# Designing a nanobody against ribosomal protein uS10

The target is uS10, a protein of the eukaryotic small ribosomal subunit: MDKPQKTSTEEAPVHRIRITLTSKNVKSLEKVCGDLIKSAKDKKLKVKGPVRLPTKVLRITTRKTPCGEGSKTWDRFQMRIHKRLIDLHSSSEVVKQITSIPIEPGVEVEVTIADAS

The starting nanobody is: QVQLVESGGGLVQAGGSLRLSCAASGRTSIILTMGWFRQAPGKEREIVGAINWRRGSTYYADSVRGRVTISRDYAQNTVYLQMNSLKPEDTAVYYCAASHFYLPDLGYIGEFVHYWGQGTQVTVSS

Structure prediction before any mutation:
């Protein structure tokens, strides 16, 4: 389909775009990060990352015994939430193309335009 | 993989109110941001407002601030646009939009829309 509208690719704004990927499944997270970076490099984009951000640990502490026999013993349940950060200099249209790949279940993609005032 | 269907458009007198609905179907679990856009004849499509799907936070364009409210029904995958104090300049085709990105700055949703609805006509007579 031709683009007869006023919009042209030479006028498309280029933004500093930050992609933050979050998942409890580190394998899925690494796969998505790798696929995104490969796609970005295939399109000749300036790419920085992936940068590992601190892992968020969610903890739930409960008593081991429901009867309350004076024990100090506690059960801990924890979940690790892993985060990666990728910086791009790209138009939003190219970012949509890069991220059109199948996103692994449980991976959340956050997008921020860093050069907005 | 996601389909968006708008409804609720029609003819209304100036000063009146209208509620638009946008039902999402298909792989709706991937939707993290939804929004409403409009396009008047001879003009570019413009944002009306947007909502973060999980957090419920909203954004409204200055041209409609105070006159519109966006809400969601999480269980039915539906977003609503309540418009009050309608003016003839609100006449446009209204589009539902969705993104599978989480967008902390909702004003930029237009740069990251993955799915568009077919649009519903709203006409405000003077």
């Amino acid at each position: 389909m031709d683009k007869p509208q006023k919009t042209s690719t030479e006028e498309a704004p280029v933004h500093r775009i930050r992609i933050t990927l979050t998942s409890k499944n580190v394998k899925s997270l690494e796969k998505v990060c790798g696929d995104l970076i490969k796609s970005a490099k295939d399109k000749k984009l300036k790419v920085k990352g992936p940068v590992r951000l601190p892992t968020k640990v969610l903890r739930i502490t409960t008593r081991k015994t429901p009867c309350g026999e004076g024990s100090k013993t506690w059960d801990r349940f924890q979940m690790r939430i892993h985060k990666r950060l990728i910086d791009l200099h790209s138009s939003s249209e190219v970012v949509k193309q890069i991220t059109s790949i199948p996103i692994e279940p449980g991976v959340e993609v956050e997008v921020t335009i860093a050069d907005a005032s | 993989q996601v389909q968006l269907v708008e409804s609720g458009g029609g003819l209304v007198q100036a000063g009146g109110s209208l509620r638009l609905s946008c039902a999402a179907s298909g792989r709706t679990s991937i939707i993290l941001t939804m929004g409403w856009f409009r396009q008047a004849p001879g003009k570019e499509r413009e944002i009306v407002g947007a909502i973060n799907w999980r957090r419920g936070s909203t954004y409204y364009a200055d041209s409609v601030r105070g006159r519109v409210t966006i809400s969601r029904d999480y269980a039915q995958n539906t977003v609503y646009l309540q418009m009050n104090s309608l003016k003839p300049e609100d006449t446009a085709v209204y589009y539902c939009a969705a993104s599978h990105f989480y967008l902390p700055d909702l004003g930029y949703i237009g740069e990251f829309v993955h799915y568009w609805g077919q649009g519903t006509q709203v006409t405000v007579s003077s």

The site spans a target strand from Glu108 to Ile113 and a helix bearing Ser92, Val95, Lys96 and Thr99. In the nanobody's CDR3 loop, Tyr102 forms backbone hydrogen bonds with target Val109 and Val111, while Phe101 and Phe112 cover a largely hydrophobic patch between strand and helix.

Residues belong to the nanobody unless marked as the target's, and numbering is sequential along each chain. All structures and binding outcomes here are computed, not measured. Each candidate is built on, and compared with, the best design so far, called the incumbent.

1. With isoleucine in place of Arg54 and leucine in place of Phe112, the nanobody is predicted to bind much more weakly. In the incumbent, Arg54 forms a salt bridge with target Glu108, and Phe112 rests against target Val95, Val111 and Ile113. The candidate has no reliable modelled pose, so its contacts cannot explain the result.

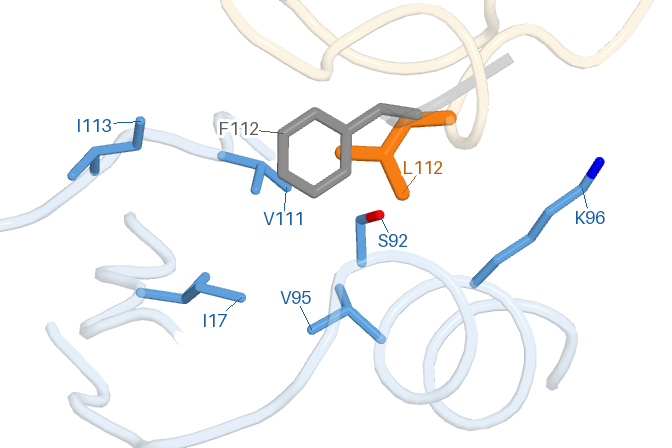
Leucine (orange) in place of Phe112 (gray), with target residues including Val95, Val111 and Ile113 in blue. Only one of the repeated predictions is pictured each time, with dashes for its possible hydrogen bonds; the text counts only contacts that most of the models share.

2. Tyrosine in place of Glu111 and isoleucine in place of Phe112 give a predicted loss. The tyrosine reaches target His15 but gives up glutamate's hydrogen bond to target Ser92. Of phenylalanine's partners, the isoleucine keeps only target Val111. Either sacrifice could outweigh the new packing.

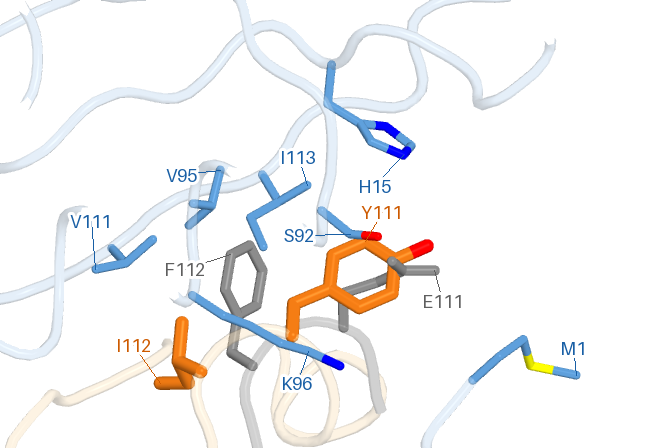
Tyrosine in place of Glu111 and isoleucine in place of Phe112, with target His15, Ser92 and Val111.

3. With glutamine in place of Leu32, tyrosine in place of His100 and aspartate in place of Tyr102, computed binding goes down. Tyr100 gains a hydrogen bond to the target's Thr99 backbone, but Gln32 only grazes target Glu108. Asp102 preserves the backbone pairing while bringing negative charge close to target Glu110, which probably repels it.

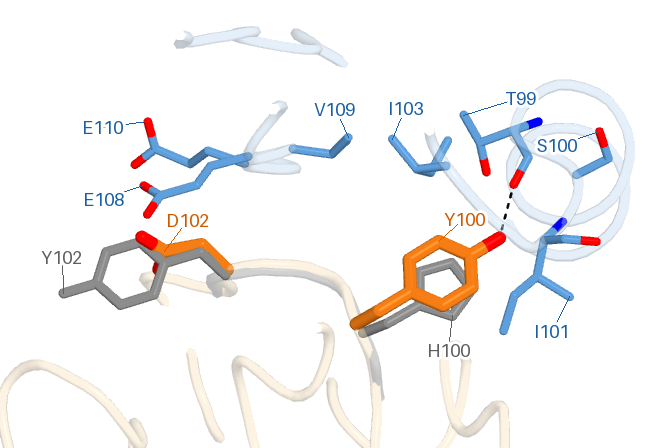
Aspartate in place of Tyr102 and tyrosine in place of His100, with target Thr99, Glu108 and Glu110.

4. Leucine in place of both Phe101 and Tyr108, with valine in place of Phe112, is expected to hurt. Leu101 keeps the old ring's partners, but Leu108 scarcely reaches target Ile113, and Val112 loses its hydrophobic contacts. The smaller side chains at 108 and 112 seem unable to span the gap.

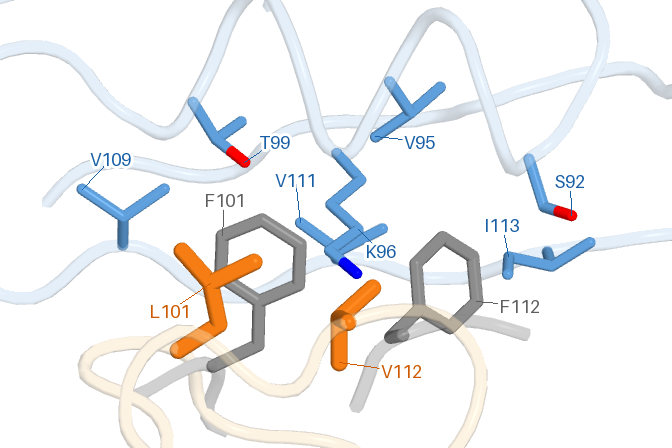
Leucine in place of Phe101 and valine in place of Phe112, with target Val95, Val109 and Val111.

5. Glycine in place of Phe101 and methionine in place of Tyr102 bring a large predicted loss. Glycine removes the ring that lies against target Thr99, Val109 and Val111, plausibly leaving a hollow. No dependable pose emerges to confirm this, and the methionine may contribute too.

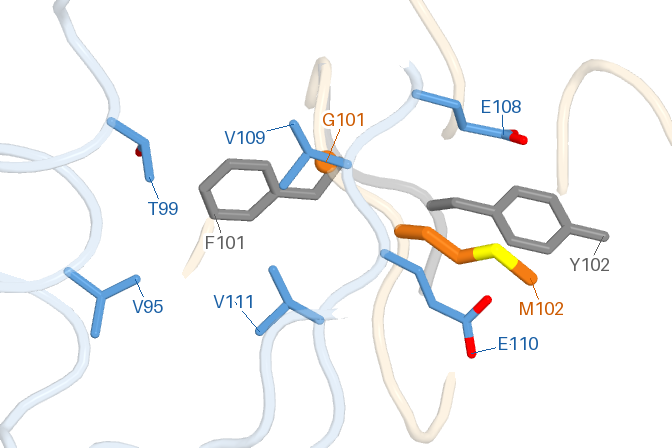
Methionine in place of Tyr102 and glycine in place of Phe101, laid onto the incumbent's pose, with target Thr99 and Glu108 to Val111.

6. A candidate with valine in place of Leu32 and leucine in place of Phe112 is predicted to bind more weakly. Position 32 lets go of target Glu108, and Leu112 retains target Val111 but loses the target's Val95 and Ile113. Candidate 1 shares this leucine and fares worse, suggesting that its Arg54 swap costs more than shortening Leu32.

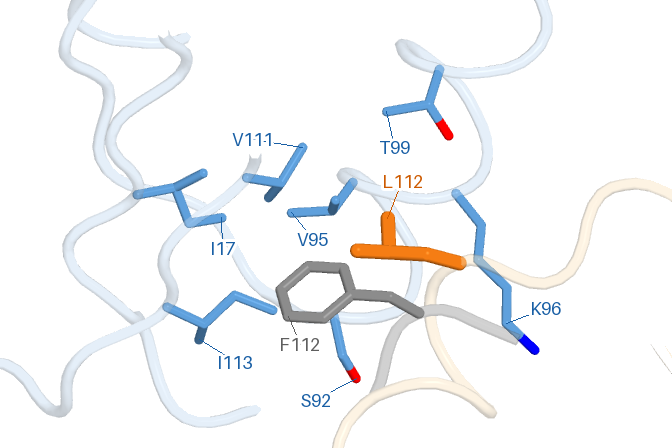
Leucine in place of Phe112, with target Val95, Thr99, Val111 and Ile113.

7. With glutamate in place of Arg54, leucine in place of Phe101 and tryptophan in place of Pro104, computed binding goes down sharply. An acid replaces the salt-bridge partner of target Glu108, and a bulky ring replaces the proline beside target Glu110. Repulsion and crowding are both plausible, but the pose is too uncertain to tell.

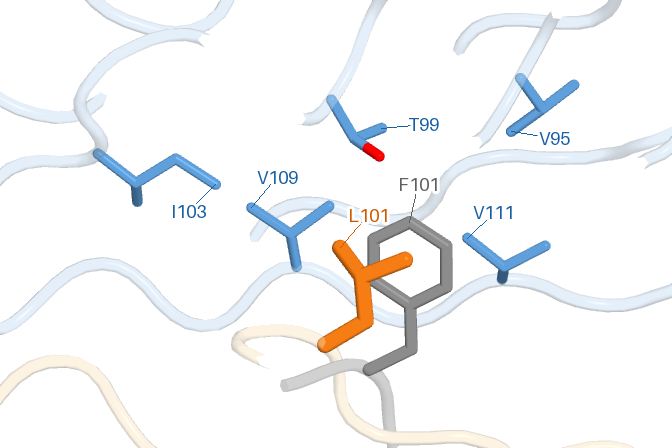
Leucine in place of Phe101, with target Thr99, Val109 and Val111.

8. Lysine in place of Tyr108 and isoleucine in place of Val113 are expected to hurt badly. Position 113 merely brushes target Lys96 before and after, whereas Lys108 loses the tyrosine's packing on target Ile113. A flexible, charged side chain is probably a poor substitute for a ring against that nonpolar residue.

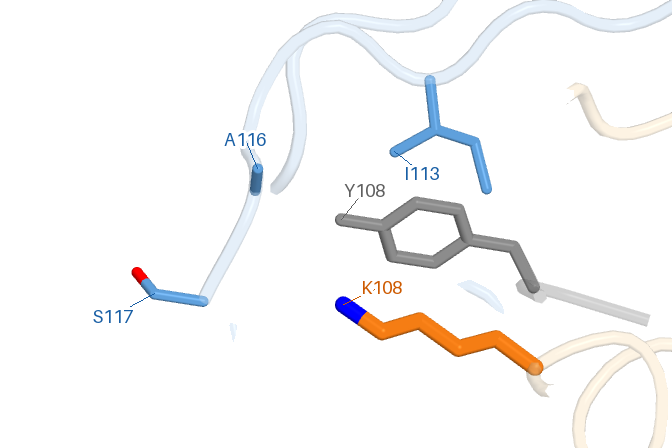
Lysine in place of Tyr108, with target Ile113, Ala116 and Ser117.

9. Glycine in place of His100 gives a predicted gain. The histidine only skims target Thr99 and Val109, and glycine adds no contact, so the contacts do not explain it. Removing the side chain may let the loop settle more comfortably. This candidate becomes the incumbent, carrying Gly100 forward.

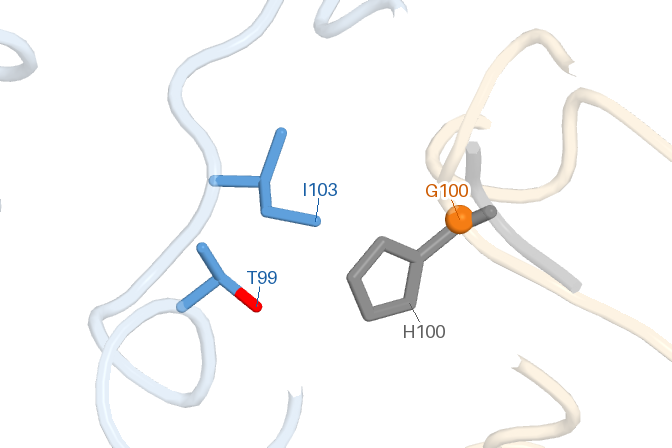
Glycine in place of His100, with target Thr99 and Ile103.

10. Tryptophan in place of Phe101, valine in place of Tyr102 and aspartate in place of Glu111 produce a large predicted loss. The swaps alter the hydrophobic packing, the strand-pairing residue and the hydrogen-bond partner of target Ser92 all at once. Without a trustworthy pose, none can be singled out.

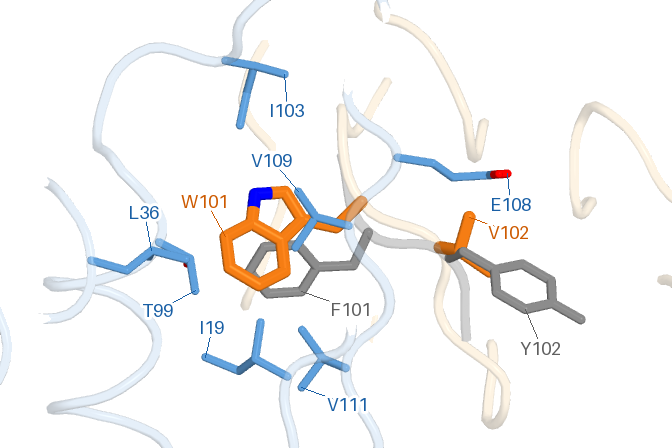
Tryptophan in place of Phe101 and valine in place of Tyr102, with target Thr99, Glu108, Val109 and Val111.

11. With lysine in place of Arg55, leucine in place of Gly100 and histidine in place of Pro104, the nanobody is predicted to bind more weakly. Arg55's salt bridge to target Glu108 disappears, though Arg54 takes one up. His104 adds a backbone hydrogen bond to target Val111, which proline cannot donate. Leu100 adds bulk without new contacts, perhaps undoing glycine's benefit.

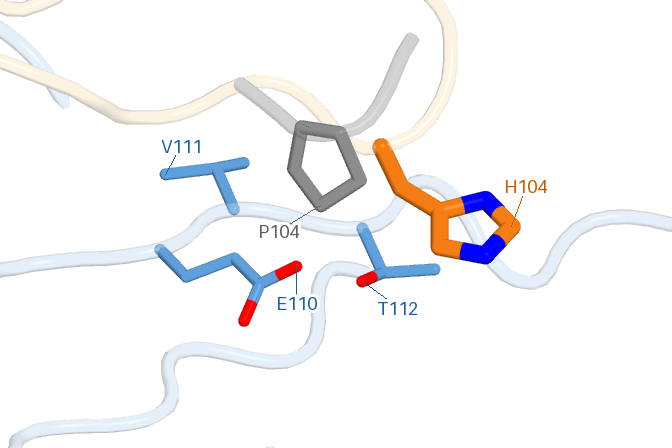
Histidine in place of Pro104, with target Glu110, Val111 and Thr112.

12. Isoleucine in place of Phe101 and tyrosine in place of Phe112 send computed binding far down. Position 101 loses target Val95 and Val109, position 112 loses target Val111, and Tyr108 slips off target Ile113. A branched side chain and an added hydroxyl may each fit this nonpolar patch poorly.

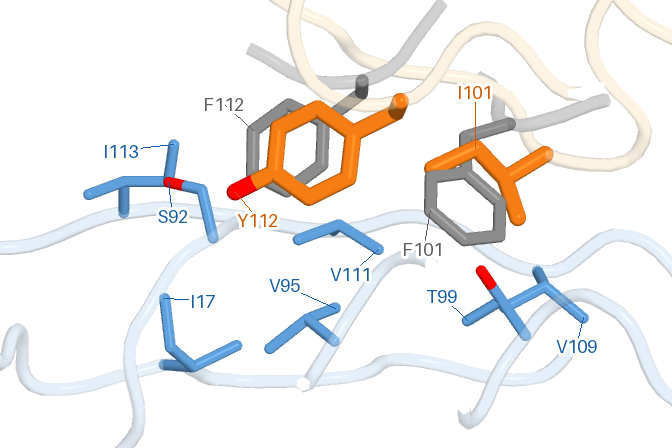
Tyrosine in place of Phe112 and isoleucine in place of Phe101, with target Val95, Val109 and Val111.

13. With arginine in place of both Leu32 and Tyr102, and tryptophan in place of Tyr108, the candidate is predicted to bind more tightly. Where neutral residues lay against acids, Arg32 now forms a salt bridge with target Glu108, and Arg102 with target Glu108 and Glu110, keeping the backbone pairing. Trp108 extends beyond target Ile113 to the target's His15 and Ser92. The pose shifts, bringing Ile30 and Phe101 onto target Ile103 and breaking hydrogen bonds to target Ser92 and Lys96. Complementary charge and broader packing may both contribute. All three swaps pass into the new incumbent.

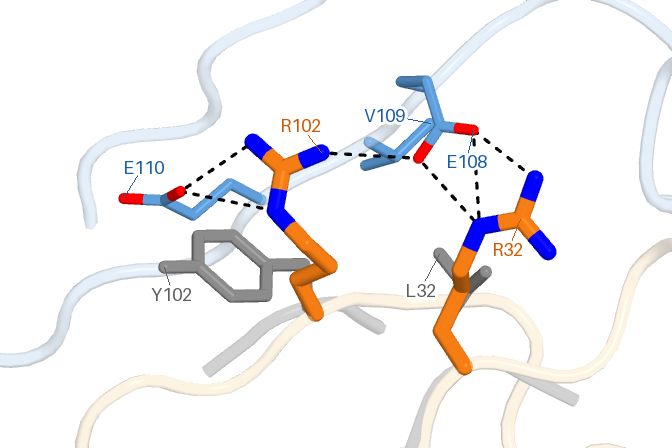
Arginine in place of both Tyr102 and Leu32, with target Glu108, Val109 and Glu110.

14. Lysine in place of Gly100 and tyrosine in place of His114 yield a predicted loss. Lys100 hydrogen-bonds to the target's Thr99 backbone and leans on target Ile103, as His114 did, but positions 30, 101 and 114 all lose that isoleucine. The new contacts seem to displace more useful ones.

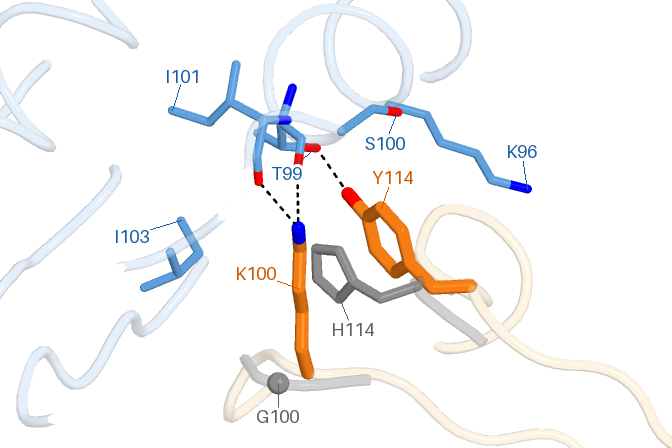
Tyrosine in place of His114 and lysine in place of Gly100, with target Lys96, Thr99 and Ile103.

15. Valine in place of Phe101, aspartate in place of Glu111 and leucine in place of Phe112 are expected to hurt greatly. All three still touch the target, but the pose moves. Positions 30 and 101 lose target Ile103, and Arg54 loses its salt bridge to target Glu108. Shrinking both rings may change how the whole nanobody sits.

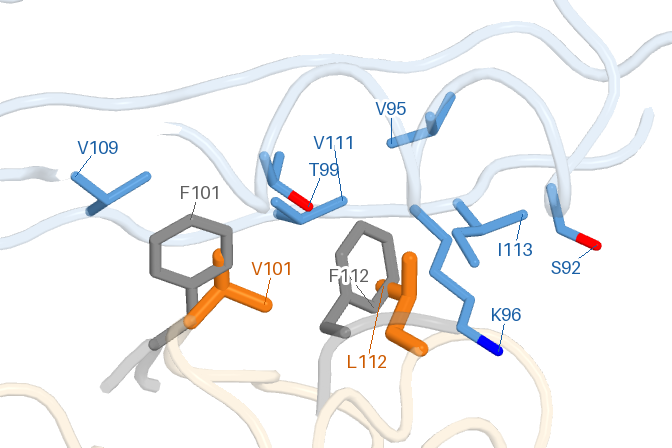
Leucine in place of Phe112 and valine in place of Phe101, with target Val95, Thr99, Val109 and Val111.

16. With valine in place of Ile30, lysine in place of Arg32 and tyrosine in place of Phe112, computed binding drops steeply. Lys32 keeps the salt bridge, but Val30 and His114 lose target Ile103, and Tyr112 trades target Thr99 for target Ile113. As in candidate 12, a hydroxyl among hydrophobic residues may be costly, though neither candidate isolates it.

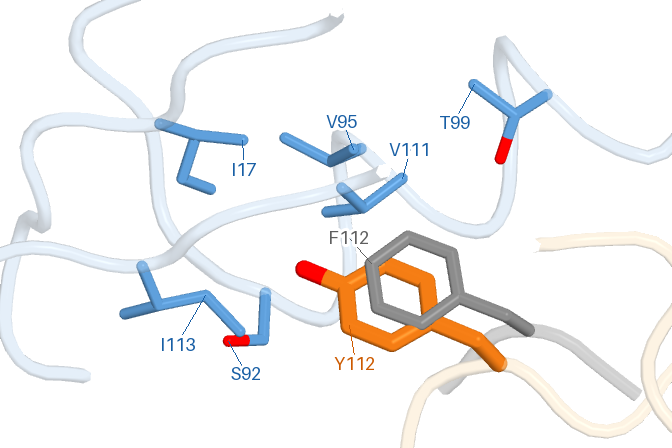
Tyrosine in place of Phe112, with target Val95, Thr99, Val111 and Ile113.

17. Alanine in place of Gly107 and threonine in place of Glu111 are expected to help. Thr111 stays against target Ser92 and adds target Lys96, one helical turn along. Position 107 makes no lasting target contact either way, though alanine might stiffen the loop. Their contributions cannot be separated, and both swaps are kept.

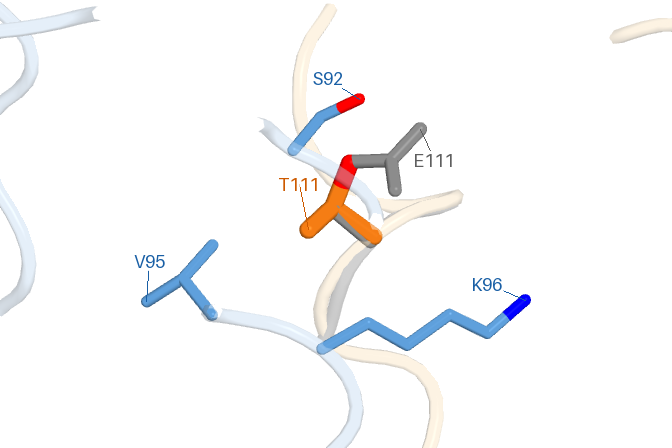
Threonine in place of Glu111, with target Ser92, Val95 and Lys96.

Candidate 17 is the best overall and is predicted to bind far more tightly than the start, with a confidently modelled interface. It carries Arg32, Gly100, Arg102, Ala107, Trp108 and Thr111: QVQLVESGGGLVQAGGSLRLSCAASGRTSIIRTMGWFRQAPGKEREIVGAINWRRGSTYYADSVRGRVTISRDYAQNTVYLQMNSLKPEDTAVYYCAASGFRLPDLAWIGTFVHYWGQGTQVTVSS

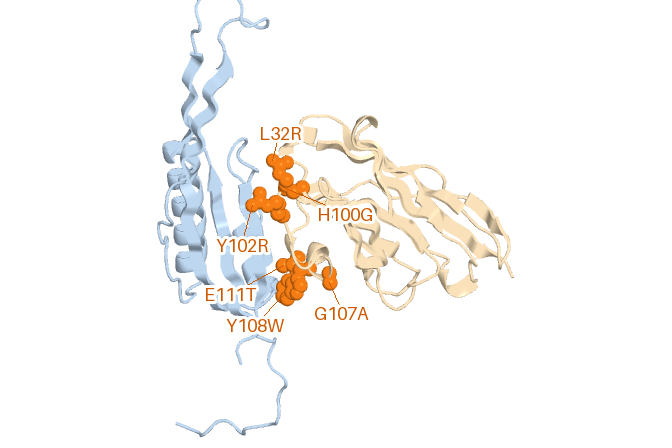
The final complex, with the target pale blue, the nanobody pale orange and side chains that differ from the start as orange spheres.

For this target, the predictions favor a CDR3 that pairs its backbone with the strand at position 102 and covers the hydrophobic patch with Phe101 and Phe112. They favor arginines at 32 and 102 facing target Glu108 and Glu110, together with a broad aromatic ring at 108 over target Ile113. Glycine suits position 100, threonine at 111 works alongside alanine at 107, and Ile30 and His114 supply packing on target Ile103.

The predictions argue against acids near the target's glutamates, bulk at 100 and losing the ring at 108. Every candidate that replaces Phe101 or Phe112 also shows a predicted loss, although always alongside other swaps, so keeping both rings is the better-supported choice.